The target is an SsgA family sporulation/cell division regulator from Glycomycetaceae.

Target sequence: MSMARSATVDIGTTMRLVAPDFATVSVRASLRYDPEDPYAVCVMFHPDGTDSDQVAWSFSRELLAKGLEEPTGIGDVRVWPWTTPRGESVALALSSPDGNALFEINRGVVQRFLRRAYSLVPRGRESGHVDLDTALTKLLAGGV

Starting minibinder: PTIEDYRKMTAEELIKEYEKEKKEFQKVLKKFNEDPDADIDELEEKHIQLDEVMKEAEKALKRQ

A model of the two together, with the target as the first chain:
Amino acid sequence: MSMARSATVDIGTTMRLVAPDFATVSVRASLRYDPEDPYAVCVMFHPDGTDSDQVAWSFSRELLAKGLEEPTGIGDVRVWPWTTPRGESVALALSSPDGNALFEINRGVVQRFLRRAYSLVPRGRESGHVDLDTALTKLLAGGV
Amino acid sequence: PTIEDYRKMTAEELIKEYEKEKKEFQKVLKKFNEDPDADIDELEEKHIQLDEVMKEAEKALKRQ
Repeated sequence: MSMARSATVDIGTTMRLVAPDFATVSVRASLRYDPEDPYAVCVMFHPDGTDSDQVAWSFSRELLAKGLEEPTGIGDVRVWPWTTPRGESVALALSSPDGNALFEINRGVVQRFLRRAYSLVPRGRESGHVDLDTALTKLLAGGV
Repeated sequence: PTIEDYRKMTAEELIKEYEKEKKEFQKVLKKFNEDPDADIDELEEKHIQLDEVMKEAEKALKRQ
């Protein structure tokens, strides 16, 4: 018996880090969704190419979904649609004390990820997957 | 300039605006990458502005 019996979504992708001269550097990343944290998605960066936990960003699933259609964002995460020479993309801007970055992600990859995530937990059904005691424990343990 | 302002411009005017906005975005992105306290709202605004002028320039070139 294990918590891993819940289905999750884990899609590997290549994102492009945008430099000021418009050169891009390919970065391997994973888009992850876990029904036990039903309102959130996770972007996991693999700078050394391993699957070990290196840098993870969690933010709203709905923010990502809305960001496919119009500029959307709260605080340190911004998502907006973007047309590049490579096709339709999504801009993802991340800001933290440890660093800031602007990424380009293929729109189709994000759409496929969200389709799978919403098939596991449809919009409006998230509350049925939330363990309130666990969520409060994480908040209190996190310090703020 | 607003998107409505761009729609009134010729293709030549829009290309000049694109070059101006491109330079401004490059400065903002460099600051964003280098300074942890850089303004993410400024980055978003300048990127969207650059994308808008590029789209309007493309439309204007197609009307020629």

All structures and effects on binding here are computed predictions, not measurements.

## Trial 1: positions 25 and 40

When F to H at position 25 and I to F at position 40 are modeled together, the complex is strongly destabilized. In the parent sequence, F25 rests on target F22, and I40 on target R78 and A93. The variant cannot be placed reliably, so either the more polar histidine or the bulkier phenylalanine could be responsible.

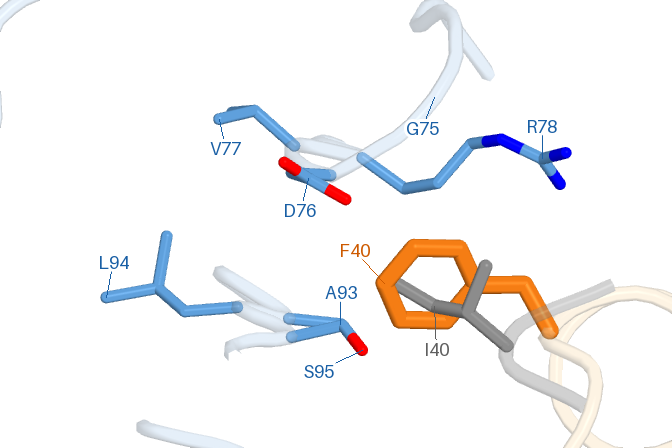
I to F at position 40 near target R78 and A93, with the old side chain gray, the new one orange and target residues blue. These views use one predicted model apiece and draw its polar contacts as dashes; some don't hold up in repeat predictions, and the text doesn't count them.

## Trial 2: positions 41 and 43

The variant with D to E at position 41 and L to S at position 43 is predicted to perform far worse than the parent sequence. Binder D41 forms a salt bridge with target R78, while L43 grazes target A93 and L102. No dependable pose emerges to separate lengthening the acid from losing the hydrophobic leucine.

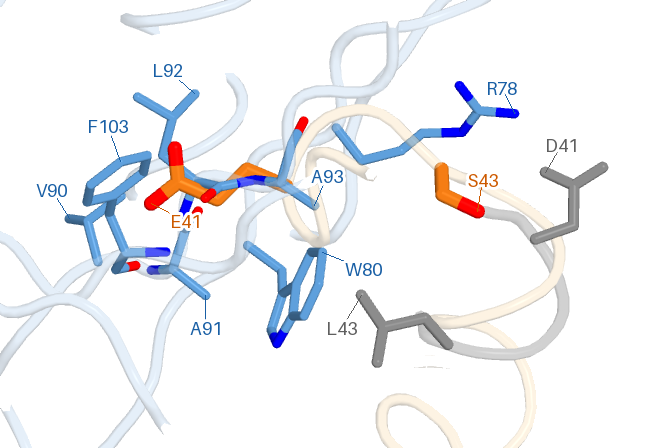
D to E at position 41 and L to S at position 43, overlaid on the parent pose near target R78 and A93.

## Trial 3: positions 26 and 50

Together, Q to H at position 26 and L to M at position 50 leave the predicted interaction about the same. Histidine preserves glutamine's hydrogen bond to the target P20 backbone and its packing against target F22. Binder positions 25 and 50 lose touch with that ring at little apparent cost. The parent sequence stays.

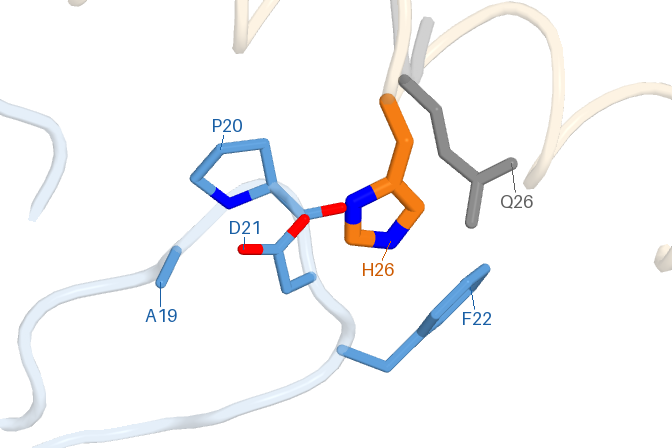
Q to H at position 26, beside target P20 and F22.

## Trial 4: positions 29 and 51

Two substitutions are made: L to E at position 29 and D to N at position 51. The predicted outcome is a steep decline. Binder L29 sits against target V18, A19, P20 and L102, whereas D51 only skims the target. A charge on that hydrophobic patch is the likelier problem, though the variant has no reliable pose.

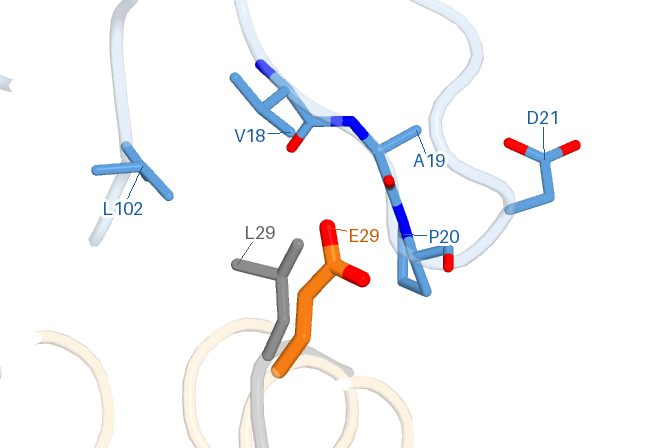
L to E at position 29, overlaid on the parent pose near target V18, P20 and L102.

## Trial 5: positions 26 and 32

The variant with Q to E at position 26 and F to M at position 32 is a much weaker predicted binder than the parent sequence. Glutamate lacks the amide that hydrogen bonds to target P20, and methionine lacks the ring that lies against target N100 and A101. With the variant's placement uncertain, either loss could matter.

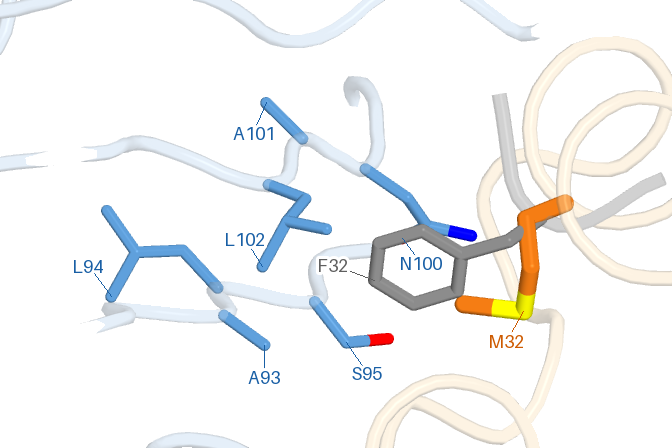
F to M at position 32, overlaid on the parent pose near target N100 and A101.

## Trial 6: positions 40 and 50

Introducing I to T at position 40 and L to H at position 50 lowers predicted affinity. Both make hydrophobic side chains more polar, the first against target R78 and A93, the second near target F22. Poorer packing is plausible, but there is no trustworthy pose to show it.

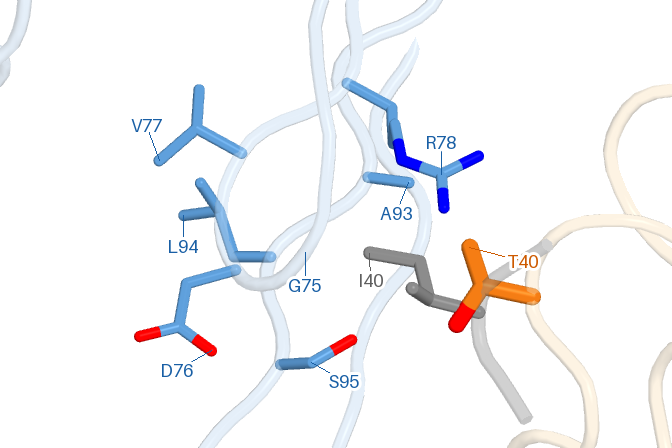
I to T at position 40, near target R78 and A93.

## Trial 7: position 54

When M to K at position 54 is modeled, the complex is stabilized. Methionine has no lasting target contact, and lysine only brushes target T83 and P85, so the contacts do little to explain the gain. This variant becomes the parent sequence.

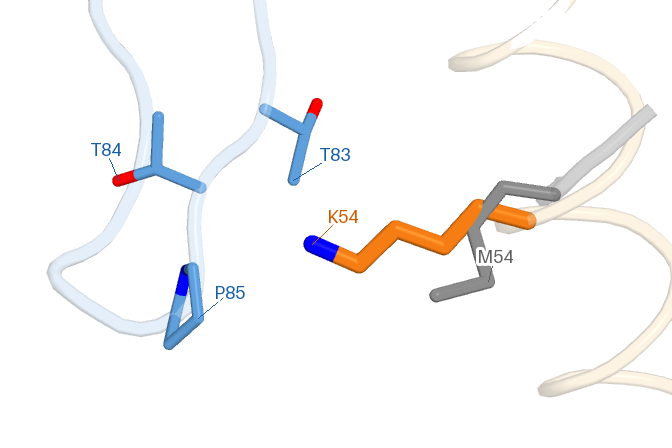
M to K at position 54, near target T83 and P85.

## Trial 8: positions 32 and 48

The variant with F to Y at position 32 and I to S at position 48 is predicted to perform far worse than the parent sequence. Tyrosine adds a hydroxyl to the ring beside target N100, while serine removes hydrophobic bulk that meets target P71 and W80. The pose is unresolved, and this trial cannot separate the two.

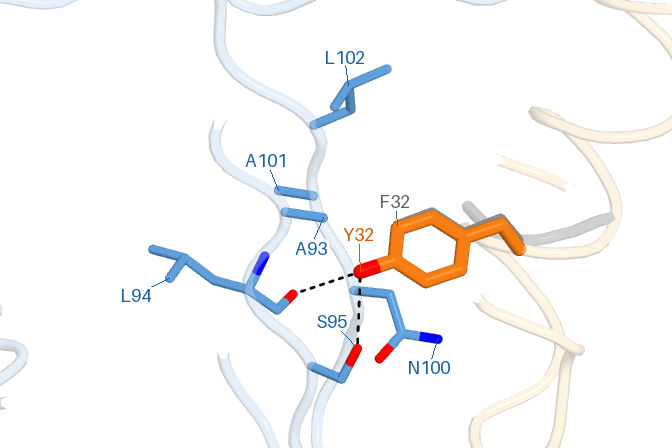
F to Y at position 32, near target S95, N100 and A101.

## Trial 9: positions 26 and 36

Together, Q to Y at position 26 and P to A at position 36 weaken the predicted interaction. Tyrosine lies against target P20 and F22 but loses glutamine's hydrogen bond, a possible cause. Alanine, like proline, makes only light contacts. Binder F25 and L50 also leave target F22, while binder L43 settles against target L102.

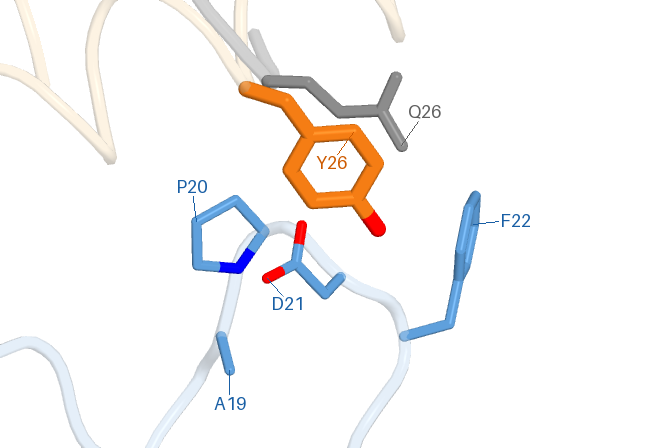
Q to Y at position 26, beside target P20 and F22.

## Trial 10: position 33

One substitution is made: N to V at position 33. Predicted binding is essentially unchanged. Asparagine grazes target V18, P20, N100 and A101, and valine only N100, suggesting these glancing contacts contribute little. The substitution is not carried forward.

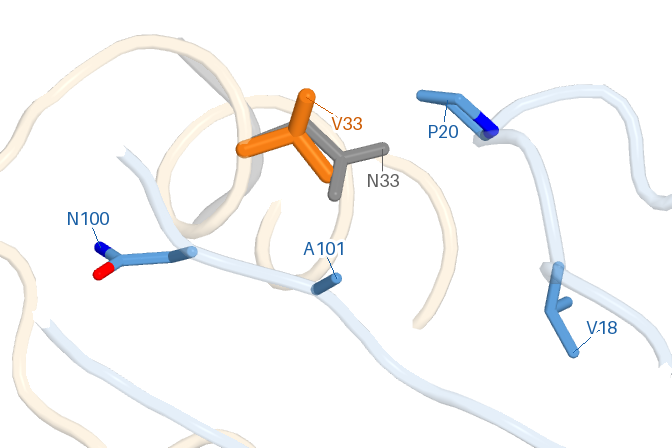
N to V at position 33, near target P20 and N100.

## Trial 11: positions 38 and 43

The variant with A to G at position 38 and L to T at position 43 is a much weaker predicted binder than the parent sequence. Both original residues touch the target only lightly, and the variant has no convincing pose, so contacts offer little explanation. Glycine may loosen the binder's loop, or threonine may unsettle its third helix.

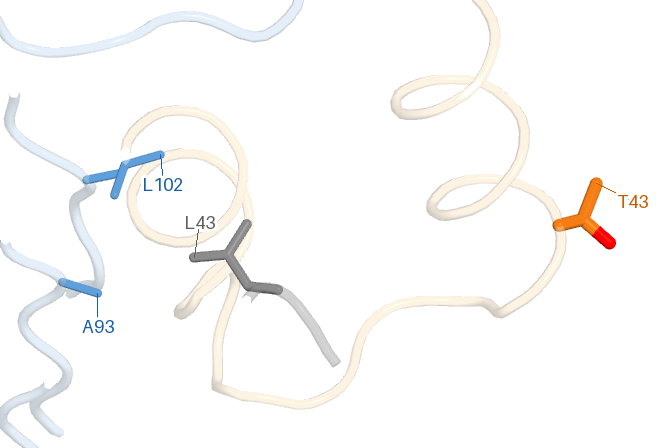
L to T at position 43, overlaid on the parent pose near target A93 and L102.

## Trial 12: position 26

Introducing Q to L at position 26 lowers predicted affinity. Leucine cannot hydrogen bond to the target P20 backbone and only skims P20 and F22. Alongside the tolerated histidine, this suggests the position benefits from a hydrogen bond donor that reaches that backbone.

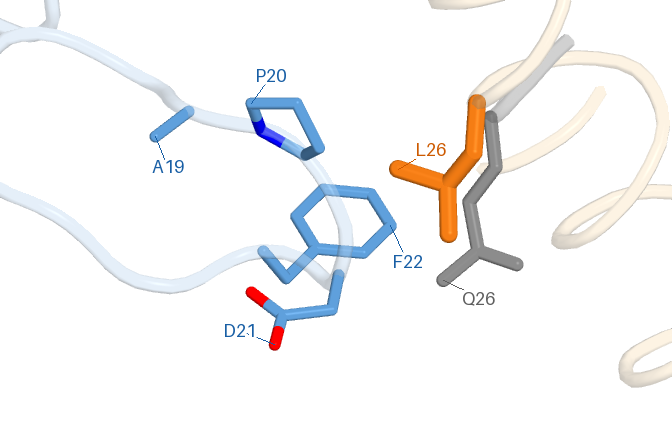
Q to L at position 26, beside target P20 and F22.

## Trial 13: positions 36 and 44

When P to K at position 36 and E to M at position 44 are modeled, the complex is greatly stabilized. Methionine gives up glutamate's salt bridge to target R78 and fits against target P71, R78 and W80. In the loop, lysine remains as peripheral as proline. Better hydrophobic packing at position 44 is a reasonable inference, but neither substitution is isolated. Both enter the parent sequence.

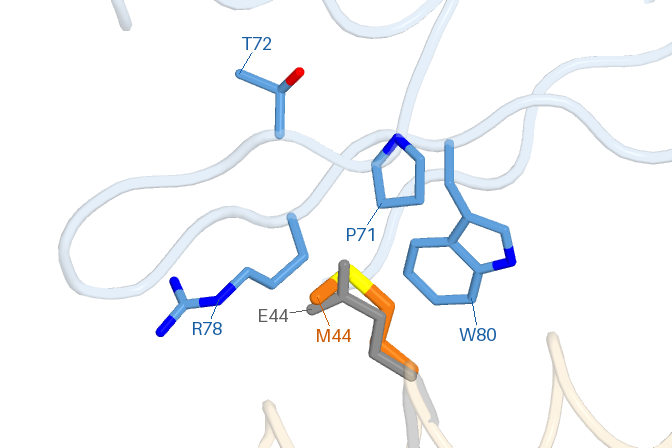
E to M at position 44, near target P71, R78 and W80.

## Trial 14: positions 41 and 54

The variant with D to Y at position 41 and K to W at position 54 is predicted to perform far worse than the parent sequence. Tyrosine leans on target R78 but cannot replace aspartate's salt bridge. Tryptophan finds no stable contact and removes the previously helpful lysine near target P85. Both may contribute.

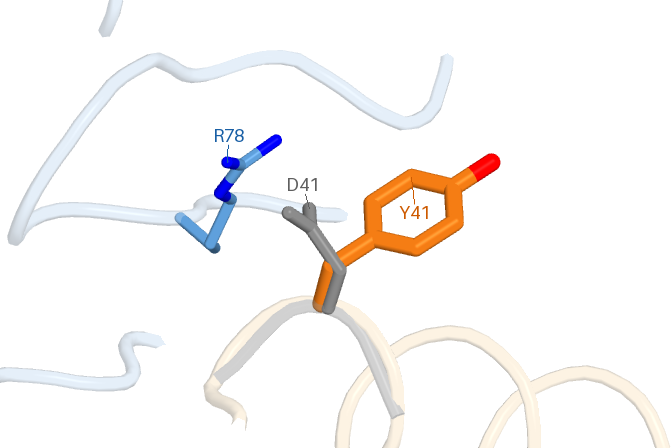
D to Y at position 41, beside target R78.

## Trial 15: position 44

On its own, M to K at position 44 weakens the predicted interaction. Lysine still lies along target R78 and W80, but loses P71 and brings a positive charge close to the arginine. Repulsion and reduced packing probably explain why methionine fares better.

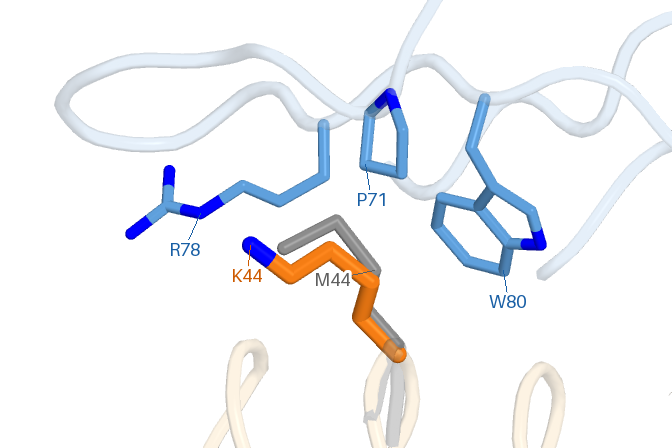
M to K at position 44, near target P71, R78 and W80.

## Trial 16: positions 32 and 51

Two substitutions are made: F to Y at position 32 and D to N at position 51. Predicted binding is about the same, and the parent sequence stays. Tyrosine keeps phenylalanine's contacts and adds hydrogen bonds to target S95 and the L94 backbone, while asparagine just reaches target W82. This tolerance points toward positions 29 and 48 as the causes in trials 4 and 8, although the parent sequences differ.

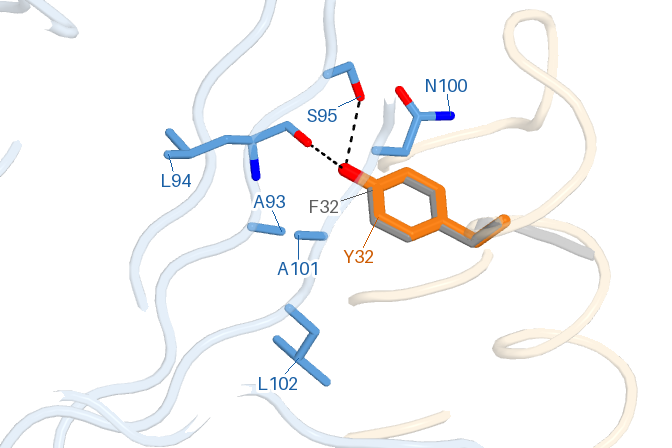
F to Y at position 32, near target L94, S95 and N100.

## Trial 17: position 32

The variant with F to V at position 32 is a much weaker predicted binder than the parent sequence. Valine keeps the backbone hydrogen bond and packing with target N100 but no longer reaches A101. New contacts from binder I40 to target D76 and S95 do not compensate, suggesting that the ring's broad surface matters.

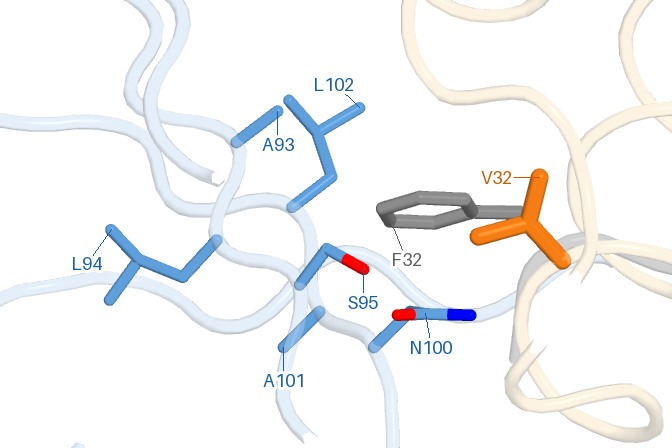
F to V at position 32, near target N100 and A101.

## Trial 18: positions 26 and 32

Introducing Q to D at position 26 and F to H at position 32 lowers predicted affinity. Aspartate hydrogen bonds to the backbone of target D21 instead of P20, bringing two acids close, and binder K30 loses contact with target P20. Histidine retains the ring contacts and adds hydrogen bonds to the backbones of target L94 and A101. Charge repulsion is a plausible cause, though the more polar ring may share the cost.

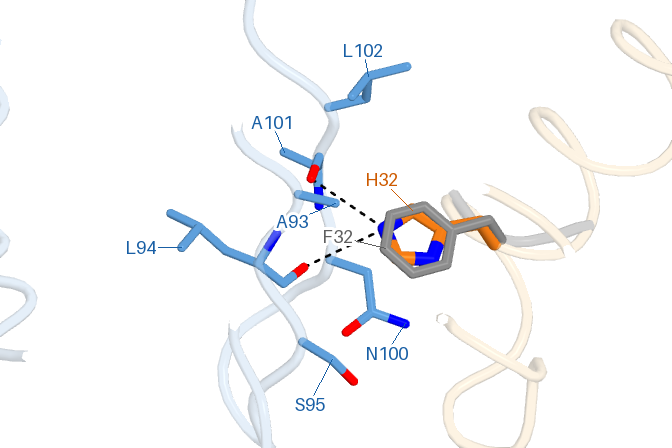
F to H at position 32, near target L94, N100 and A101.

## The resulting design

The best design comes from trial 13 and is predicted to bind far better than the start. It carries P to K at position 36, E to M at position 44 and M to K at position 54.

Final sequence: PTIEDYRKMTAEELIKEYEKEKKEFQKVLKKFNEDKDADIDELMEKHIQLDEVKKEAEKALKRQ

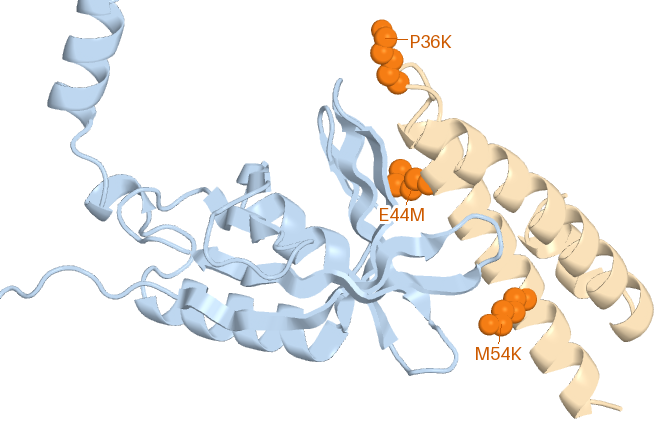
The final complex, with the target pale blue, the binder pale orange and the substituted side chains as orange spheres.

## What the predictions favor

On the binder's second helix, the predictions favor hydrophobic L29 against target V18, A19, P20 and L102, and phenylalanine or tyrosine at position 32 against target N100 and A101. Position 26 does best with glutamine or histidine, which hydrogen bond to the target P20 backbone.

On the third helix, they favor nonpolar I40, M44 and I48 over target A93, R78, P71 and W80, with binder D41 supplying the salt bridge to R78. Binder H47 hydrogen bonds to target W80 but is never varied. Binder K54 helps, and K36 and L43 are worth retaining despite their sparse contacts.

The clearest things to avoid are valine at position 32, leucine at 26 and lysine at 44. Paired substitutions also argue, less directly, against acids at 26 or 29, small polar residues at 40, 43 or 48, and replacing the aspartate at 41.